The starting design is a 72-residue minibinder that lays the face of its beta sheet against a largely helical patch on the target, a probable phosphoribosyltransferase from Halobacteria.

Target: MAKSNQFEDRVDAGEQLAAALHTYEIDADITLAIPRGGLPLGRVVADTVSTPLDIIVAKKIAAPRNTEYAIGAVASDGSVWRNDTAIQQTGASETYFEQEQAAIAKQANQKAIRYRENDDFPDLTNSHVIIVDDGAATGATIQACLDQVGKINTTSVTVAVPVAPSDTVKMLEQSADSVICLNTPQQFRGVGQFYQTFEQVSDAEAMSYL

Starting design: SNTKVTFILQGFSEEEQRDIRSMEPDFLRRLGNKPKVRFRITLKNGQESTIGIMAFRYPDGSTRIYIVAIKN

The predicted pose of the binder on its target:
């Protein structure tokens, strides 16, 4: 395959991420995948860098009149990332945001419990952490995950995604110690655009990687 | 069993890919029996690139060798 800006599928993307992590000499003690799409990549990365694989869950908070427009994201522990510009532009009230934050945090927590089958979130103290997803459009869910992990005294946090806009990478670099991104395209319409195969990953399939 | 070895290149322009493909025999030699190696190269256009090479082996015996460039 001679393509420079596309991935065959999530397994291929995970393999290329693993090679990049090796190339950058990224230390790793644990790999956290964002479900569902991050799990196929996360399995490949975790196996290749010889770490355990676990999940980290965050869900977007949508604008009040546009369910496709994220104004923030909430991680399963209630950690929140706010896009103040998007909040202002959409006119979302503080009351709306707080109500959605609470509801979405509960949903994220329930998903995390289901995926772990009652195991606790791992102890990240003094650890080199990798967070993996299949791509990042706005980076909202990854930012919320970084806020959750940021409350813990980790040694380092690396974000690894195959594809994201350059502005998204720059934003994530303000919160993570390293961001590994294989492709920063000039035109970005969605993550799936950069995959030959990008089928929806079911809960059952995602959990099978754990 | 399947002895096919496939190279997958990522992070190279079309011009750079031709250069990299000419180096594949040397990359195989440097990889040897290791699962992975990394090193720096200077491409024919003078640009430096850090190269990650990883072999992934599959149940049917085939191997994919991923060659990834990191710039900046």
């Amino acid at each position: 395959m001679a393509k420079s800006n596309q991935f065959e599928d999530r397994v291929d993307a995970g393999e290329q991420l693993a090679a990049a992590l090796h190339t950058y000499e990224i230390d790793a003690d644990i790999t956290l995948a964002i479900p569902r799409g991050g799990l196929p990549l996360g399995r490949v990365v975790a196996d290749t860098v010889s770490t355990p694989l676990d999940i980290i869950v965050a869900k977007k908070i949508a604008a009040p009149r546009n369910t496709e427009y994220a104004i923030g994201a909430v991680a399963s522990d209630g950690s929140v990332w706010r896009n103040d510009t998007a909040i202002q532009q959409t006119g979302a009230s503080e009351t709306y945001f707080e109500q959605e934050q609470a509801a979405i945090a509960k949903q994220a927590n329930q998903k995390a419990i289901r995926y772990r089958e009652n195991d606790d979130f791992p102890d990240l103290t003094n650890s080199h952490v990798i967070i993996v997803d299949d791509g990042a459009a706005t980076g909202a869910t990854i930012q919320a995950c970084l806020d959750q992990v940021g409350k813990i005294n980790t040694t380092s946090v690396t974000v690894a995604v195959p594809v994201a806009p350059s502005d998204t990478v720059k934003m994530l670099e303000q919160s993570a110690d390293s961001v590994i991104c294989l492709n920063t395209p000039q035109q970005f319409r969605g993550v799936g655009q950069f995959y030959q195969t990008f089928e929806q990953v079911s809960d059952a399939e995602a959990m099978s990687y754990l | 069993s399947n002895t096919k070895v496939t190279f997958i290149l990522q992070g190279f322009s079309e011009e750079e890919q031709r250069d990299i493909r000419s180096m594949e025999p040397d990359f195989l030699r440097r990889l040897g029996n290791k699962p992975k190696v990394r090193f720096r190269i200077t491409l024919k256009n003078g640009q430096e690139s850090t190269i990650g090479i990883m072999a992934f082996r599959y149940p049917d015996g085939s191997t994919r060798i991923y060659i990834v460039a990191i710039k900046n």

At one end of the site, the binder's Y58, R64 and Y66 make polar contacts with the target's acidic E8, D12 and E15. In the middle, the binder's M54, V68 and I70 cover a stretch that includes target alanines A18, A19 and A20. At the other end, binder strand 2 runs alongside the target's H22 and E25. Every structure and binding outcome here is a computer prediction, and none has been measured.

## Trial 1: Y66W

What does Y66W, a larger aromatic on binder strand 4, do?

Prediction: The variant is predicted to bind more weakly than the starting design.

Y66 hydrogen-bonds to the target's D12 and E15 and rests against E15 and Q16. Tryptophan adds bulk and lacks the hydroxyl, and either could explain why no reliable pose emerges.

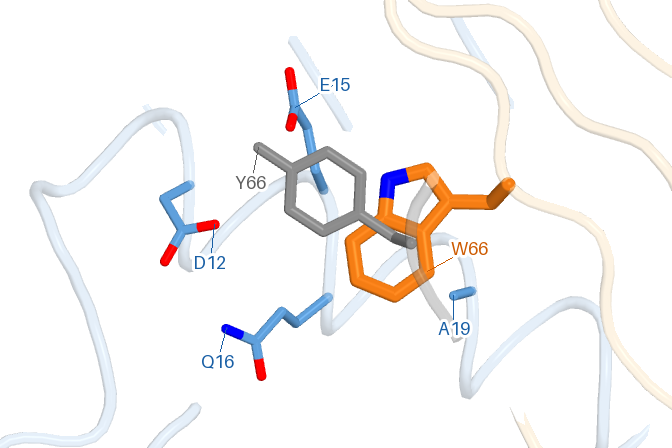
Y66W near target D12, E15, Q16 and A19, with the old side chain gray, the new one orange and target residues blue. Each close-up shows one of several predicted models, with close polar atoms joined by dashes; some don't hold up in repeat predictions, and the text doesn't count them.

## Trial 2: F56E

How does F56E, an acid on strand 3, fare?

Prediction: Binding is expected to be much weaker.

The F56 ring lies against the target's E15. Glutamate removes that ring and would put one negative charge beside another, which may be why the placement becomes uncertain.

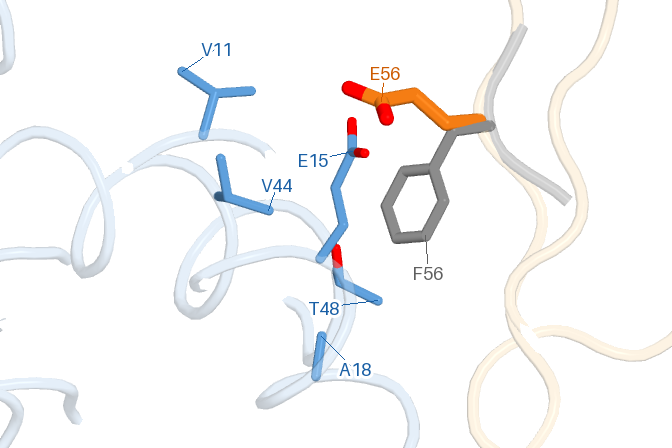
F56E, superposed on the earlier pose, with target V11, E15, A18, V44 and T48.

## Trial 3: R38H

What follows from R38H on strand 2?

Prediction: Computed binding stays about the same, so R38 remains.

Arginine hydrogen-bonds to the target's H22 and forms a salt bridge with E25, whereas histidine holds no lasting contact. The binder shifts, and its R64, Y66 and V68 gain contacts with target D12, A19 and T23 respectively, perhaps offsetting the losses.

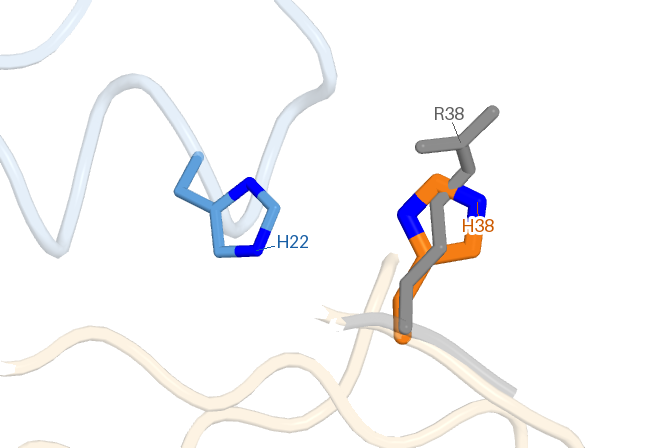
R38H and target H22, with the old binder superposed on the new pose.

## Trial 4: I51K

What happens with I51K, which puts a charge on strand 3?

Prediction: This design is predicted to bind more weakly.

I51 only grazes the target's T23, yet the lysine variant has no dependable pose. Isoleucine suits beta strands, so the cost may lie in the binder's own structure.

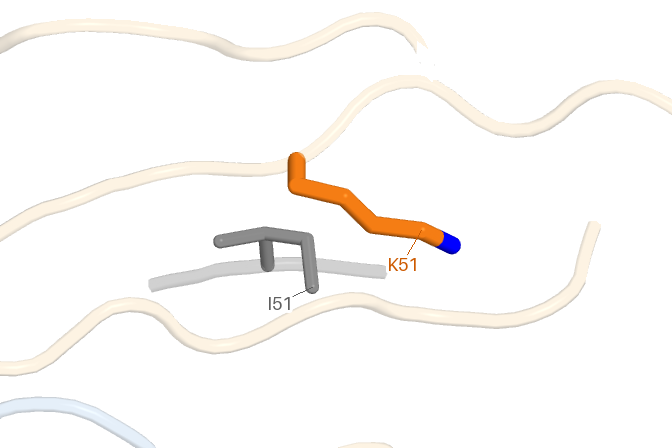
Close-up of I51K, with no target residue near enough to draw.

## Trial 5: R40K

Does R40K, exchanging one basic residue for another on strand 2, matter?

Prediction: The variant is predicted to bind much more tightly and becomes the best design so far.

Neither side chain keeps contact with the target. Elsewhere, binder Q10 moves from target Q16 to L182, Y58 settles against E15, and R64 gains a salt bridge with D12. The benefit appears indirect, and these small rearrangements do not clearly explain its size.

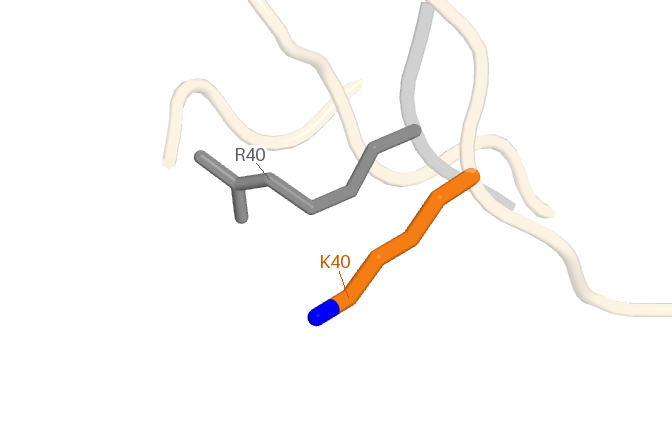
Close-up of R40K, with no target residue in drawing range.

## Trial 6: Y66H

With K40 in place, what does the smaller ring of Y66H do?

Prediction: Modelled binding is much weaker than for the best design so far.

No trustworthy pose is found. Histidine can form hydrogen bonds, but is probably too short to reach the target's D12 and E15 as the tyrosine does.

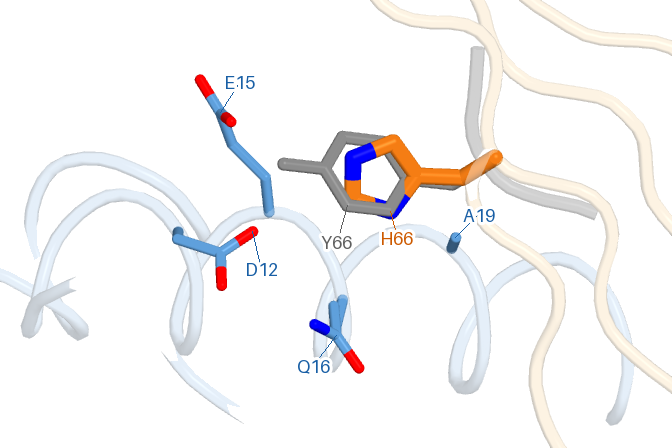
Y66H, superposed on the earlier pose, beside target D12, E15, Q16 and A19.

## Trial 7: E14K

How does E14K, a charge reversal in the binder's first helix, turn out?

Prediction: Much weaker binding is predicted.

Neither residue engages the target consistently. On strand 2, binder V37 loses its backbone hydrogen bond to target H22, though it still touches that residue, and K36 and R38 also lose contacts. How the distant replacement causes this is unclear.

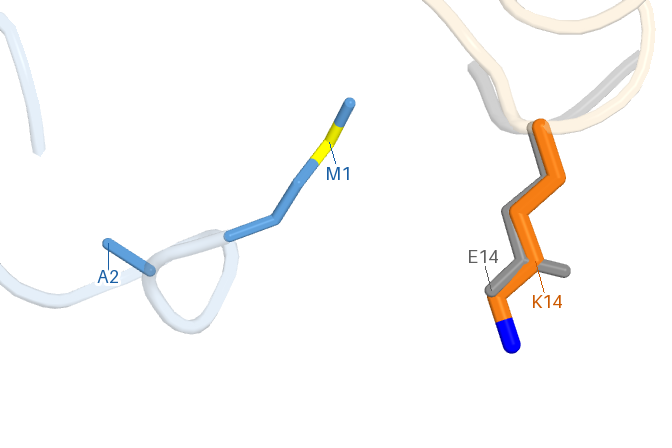
E14K with target M1 and A2.

## Trial 8: Y66L

What if Y66L makes this strand 4 position aliphatic?

Prediction: The leucine variant is expected to bind more weakly.

Leucine still lies against the target's E15 and Q16 and also reaches A19, but both hydrogen bonds are gone. All three replacements for Y66 fall short in the predictions, suggesting that its combination of ring, reach and hydroxyl matters.

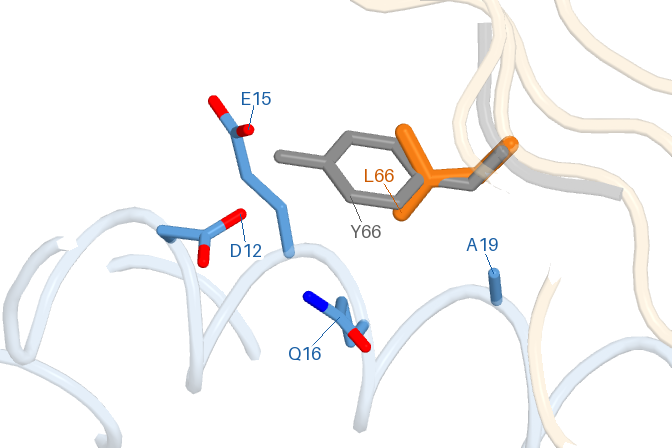
Y66L among target D12, E15, Q16 and A19.

## Trial 9: P35R

What comes of P35R, in the loop before strand 2?

Prediction: Predicted binding is much tighter, making R40K+P35R the best design so far.

Proline had no persistent contact, and arginine only brushes the target's T48. Elsewhere, binder K4 gains a salt bridge with target E8, I8 meets Q16, and R64 trades D12 for E15. A freer loop or extra positive charge near an acidic surface might help, but the contacts do not settle the cause.

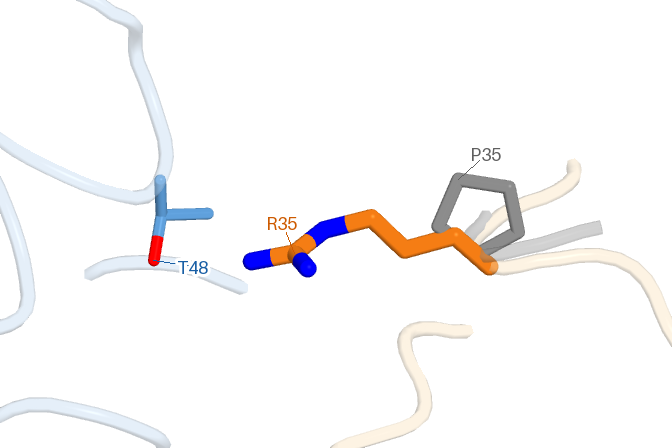
P35R beside target T48.

## Trial 10: Q10M

What is the effect of Q10M, a greasier side chain in a binder loop?

Prediction: It is predicted to bind more weakly than the best design so far.

Methionine keeps glutamine's contact with target L182 and adds Q16. However, binder I8 loses Q16 and K4 loses its salt bridge with E8, so the local gain may come at the expense of strand 1.

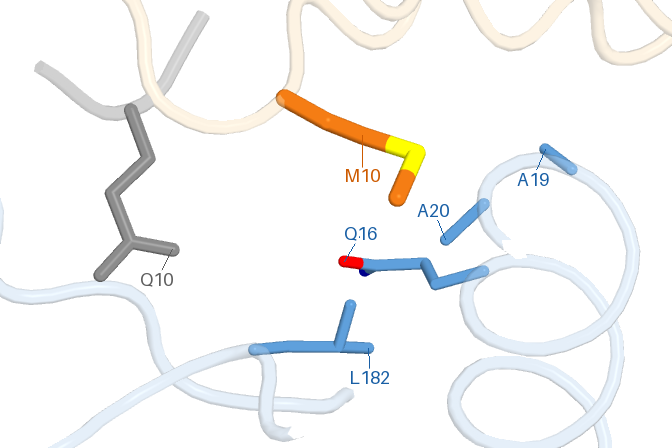
Q10M with target Q16, A19, A20 and L182, the old binder superposed on the new pose.

## Trial 11: I8L

Does I8L, a change of branching on strand 1, make a difference?

Prediction: Expected binding is essentially unchanged, and I8 stays.

Both isomers rest against the target's Q16, so this contact seems to accept either shape.

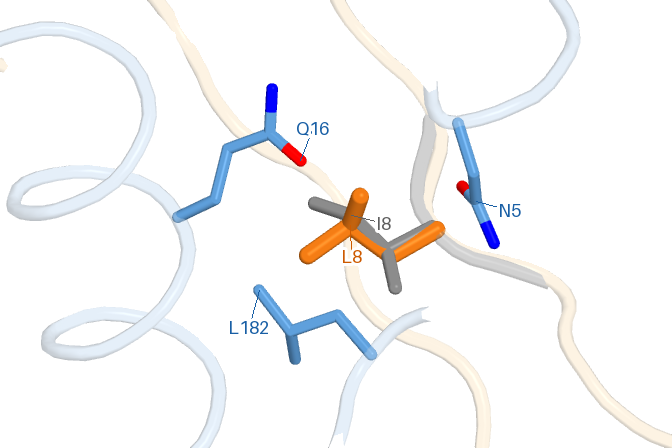
I8L near target N5, Q16 and L182.

## Trial 12: K4P

How does K4P, early in strand 1, affect the design?

Prediction: The variant is predicted to bind much more weakly.

Proline cannot make the lysine's salt bridge with target E8, and the pose becomes unreliable. It also lacks the backbone NH used in strand pairing, so charge and structure could both contribute.

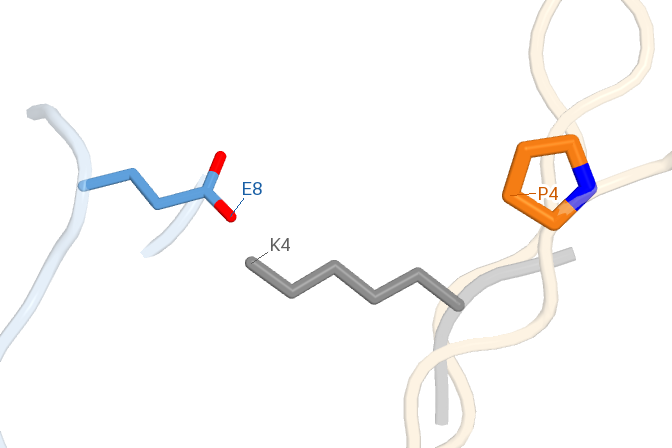
K4P and target E8, with the variant superposed on the earlier pose.

## Trial 13: F7R

What happens when F7R adds a charge to strand 1?

Prediction: Computed binding hardly changes, and F7 is retained.

Neither side chain maintains a target contact. Binder Q10 exchanges its contact with target L182 for a hydrogen bond to the N183 backbone, apparently an even trade.

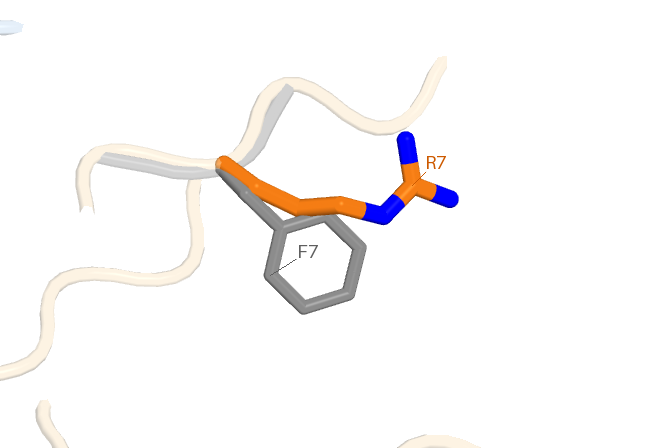
Close-up of F7R, with no target residue close enough to show.

## Trial 14: F7Y

And F7Y, which adds a hydroxyl to the same residue?

Prediction: Modelled binding becomes much weaker.

Tyrosine also stays clear of the target, but the binder's K4, I8 and R64 lose their contacts with target E8, Q16 and E15 respectively, while R64 picks up D12. The contacts do not explain why tyrosine has this effect when arginine is tolerated.

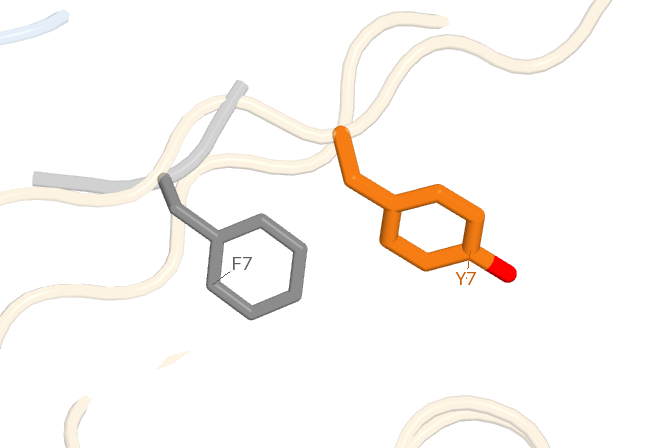
F7Y with the old binder superposed on the new pose and no target residue near enough to draw.

## Trial 15: V68E

What does V68E, an acid on strand 4, bring?

Prediction: This design is expected to bind much more weakly.

Valine covers the target's A19, A20 and T23. Glutamate gains a hydrogen bond to T23 but gives up A19, and binder Q10 loses target L182. One hydrogen bond probably cannot repay the cost of pressing a charge against a nonpolar patch.

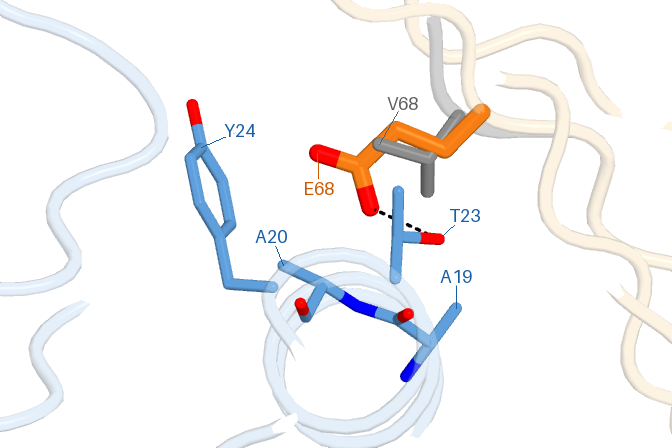
V68E against target A19, A20, T23 and Y24.

## Trial 16: K4I

How does K4I, a hydrophobic replacement on strand 1, fare?

Prediction: Binding is predicted to be much weaker.

The binder again lacks a reliable placement. Isoleucine suits a strand, unlike proline, yet neither can pair with the target's E8. That points to the lost positive charge as the shared problem.

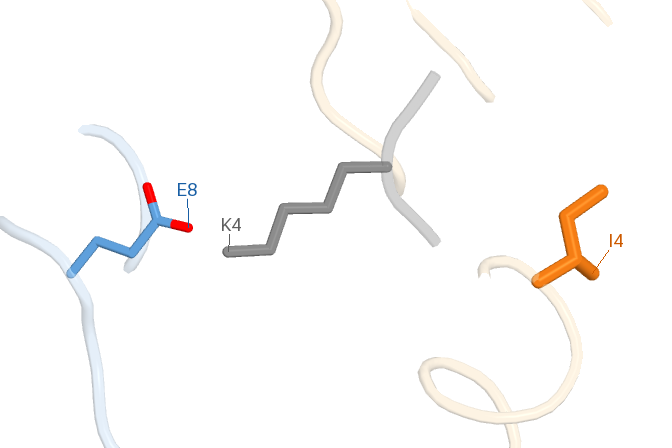
K4I, superposed on the earlier pose, with target E8.

## Trial 17: F56I

What about F56I, which keeps this strand 3 position hydrophobic?

Prediction: The variant is predicted to bind much more weakly.

As with glutamate, no convincing pose emerges. Charge repulsion cannot explain both results, so the broad ring lying against target E15 is probably what counts.

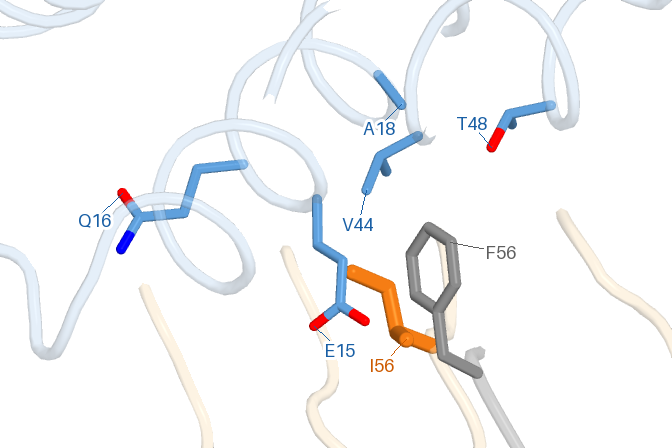
F56I, superposed on the earlier pose, with target E15, Q16, A18, V44 and T48.

## Trial 18: R64K

What results from R64K on strand 4?

Prediction: Predicted binding is about level with the best design so far, which keeps R64.

Arginine forms a salt bridge with the target's E15, while lysine forms one with E8. The cluster of acids seems to offer either basic residue a partner.

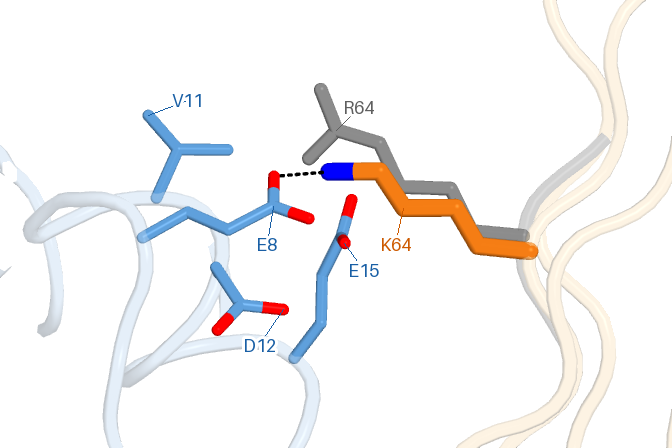
R64K among target E8, V11, D12 and E15.

## What this target wants

The best design overall is R40K+P35R. It has a confidently modelled interface and is predicted to bind much more tightly than the start.

Final design: SNTKVTFILQGFSEEEQRDIRSMEPDFLRRLGNKRKVRFKITLKNGQESTIGIMAFRYPDGSTRIYIVAIKN

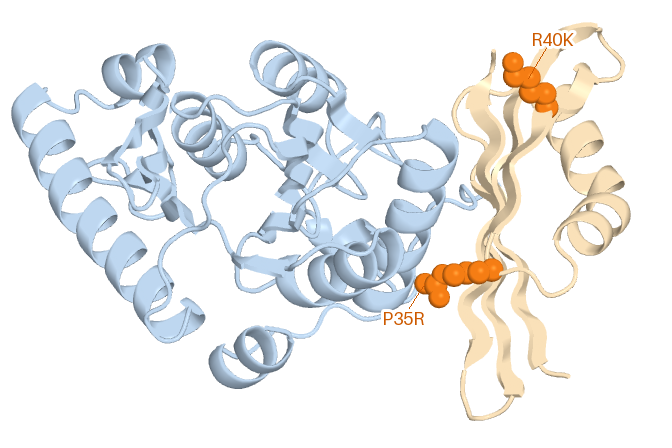
The final complex, with the target pale blue, the binder pale orange and the side chains changed from the start as orange spheres.

Around the target's E8, D12 and E15, the predictions favor positive charges and well-placed aromatic rings. On the binder, that means lysine at 4, arginine or lysine at 64, phenylalanine at 56 and tyrosine at 66. Y58 also hydrogen-bonds to target E15, though it was never varied.

Over the target's A18 to Y24, the predictions favor nonpolar cover. Binder M54, V68 and I70 provide it, with only V68 tested. At the edges, binder position 8 accepts isoleucine or leucine against target Q16, and position 10 does better with glutamine than methionine. Binder V37 makes a backbone hydrogen bond to target H22, while the R38 salt bridge to E25 appears dispensable.

The predictions argue against acids at binder positions 56 and 68, and against giving up the K4 charge, the F56 ring or the Y66 phenol. They also favor keeping K40 and R35 and avoiding I51K, E14K and F7Y. All five of these positions have little or no direct contact with the target, so even a conservative replacement outside the interface deserves checking.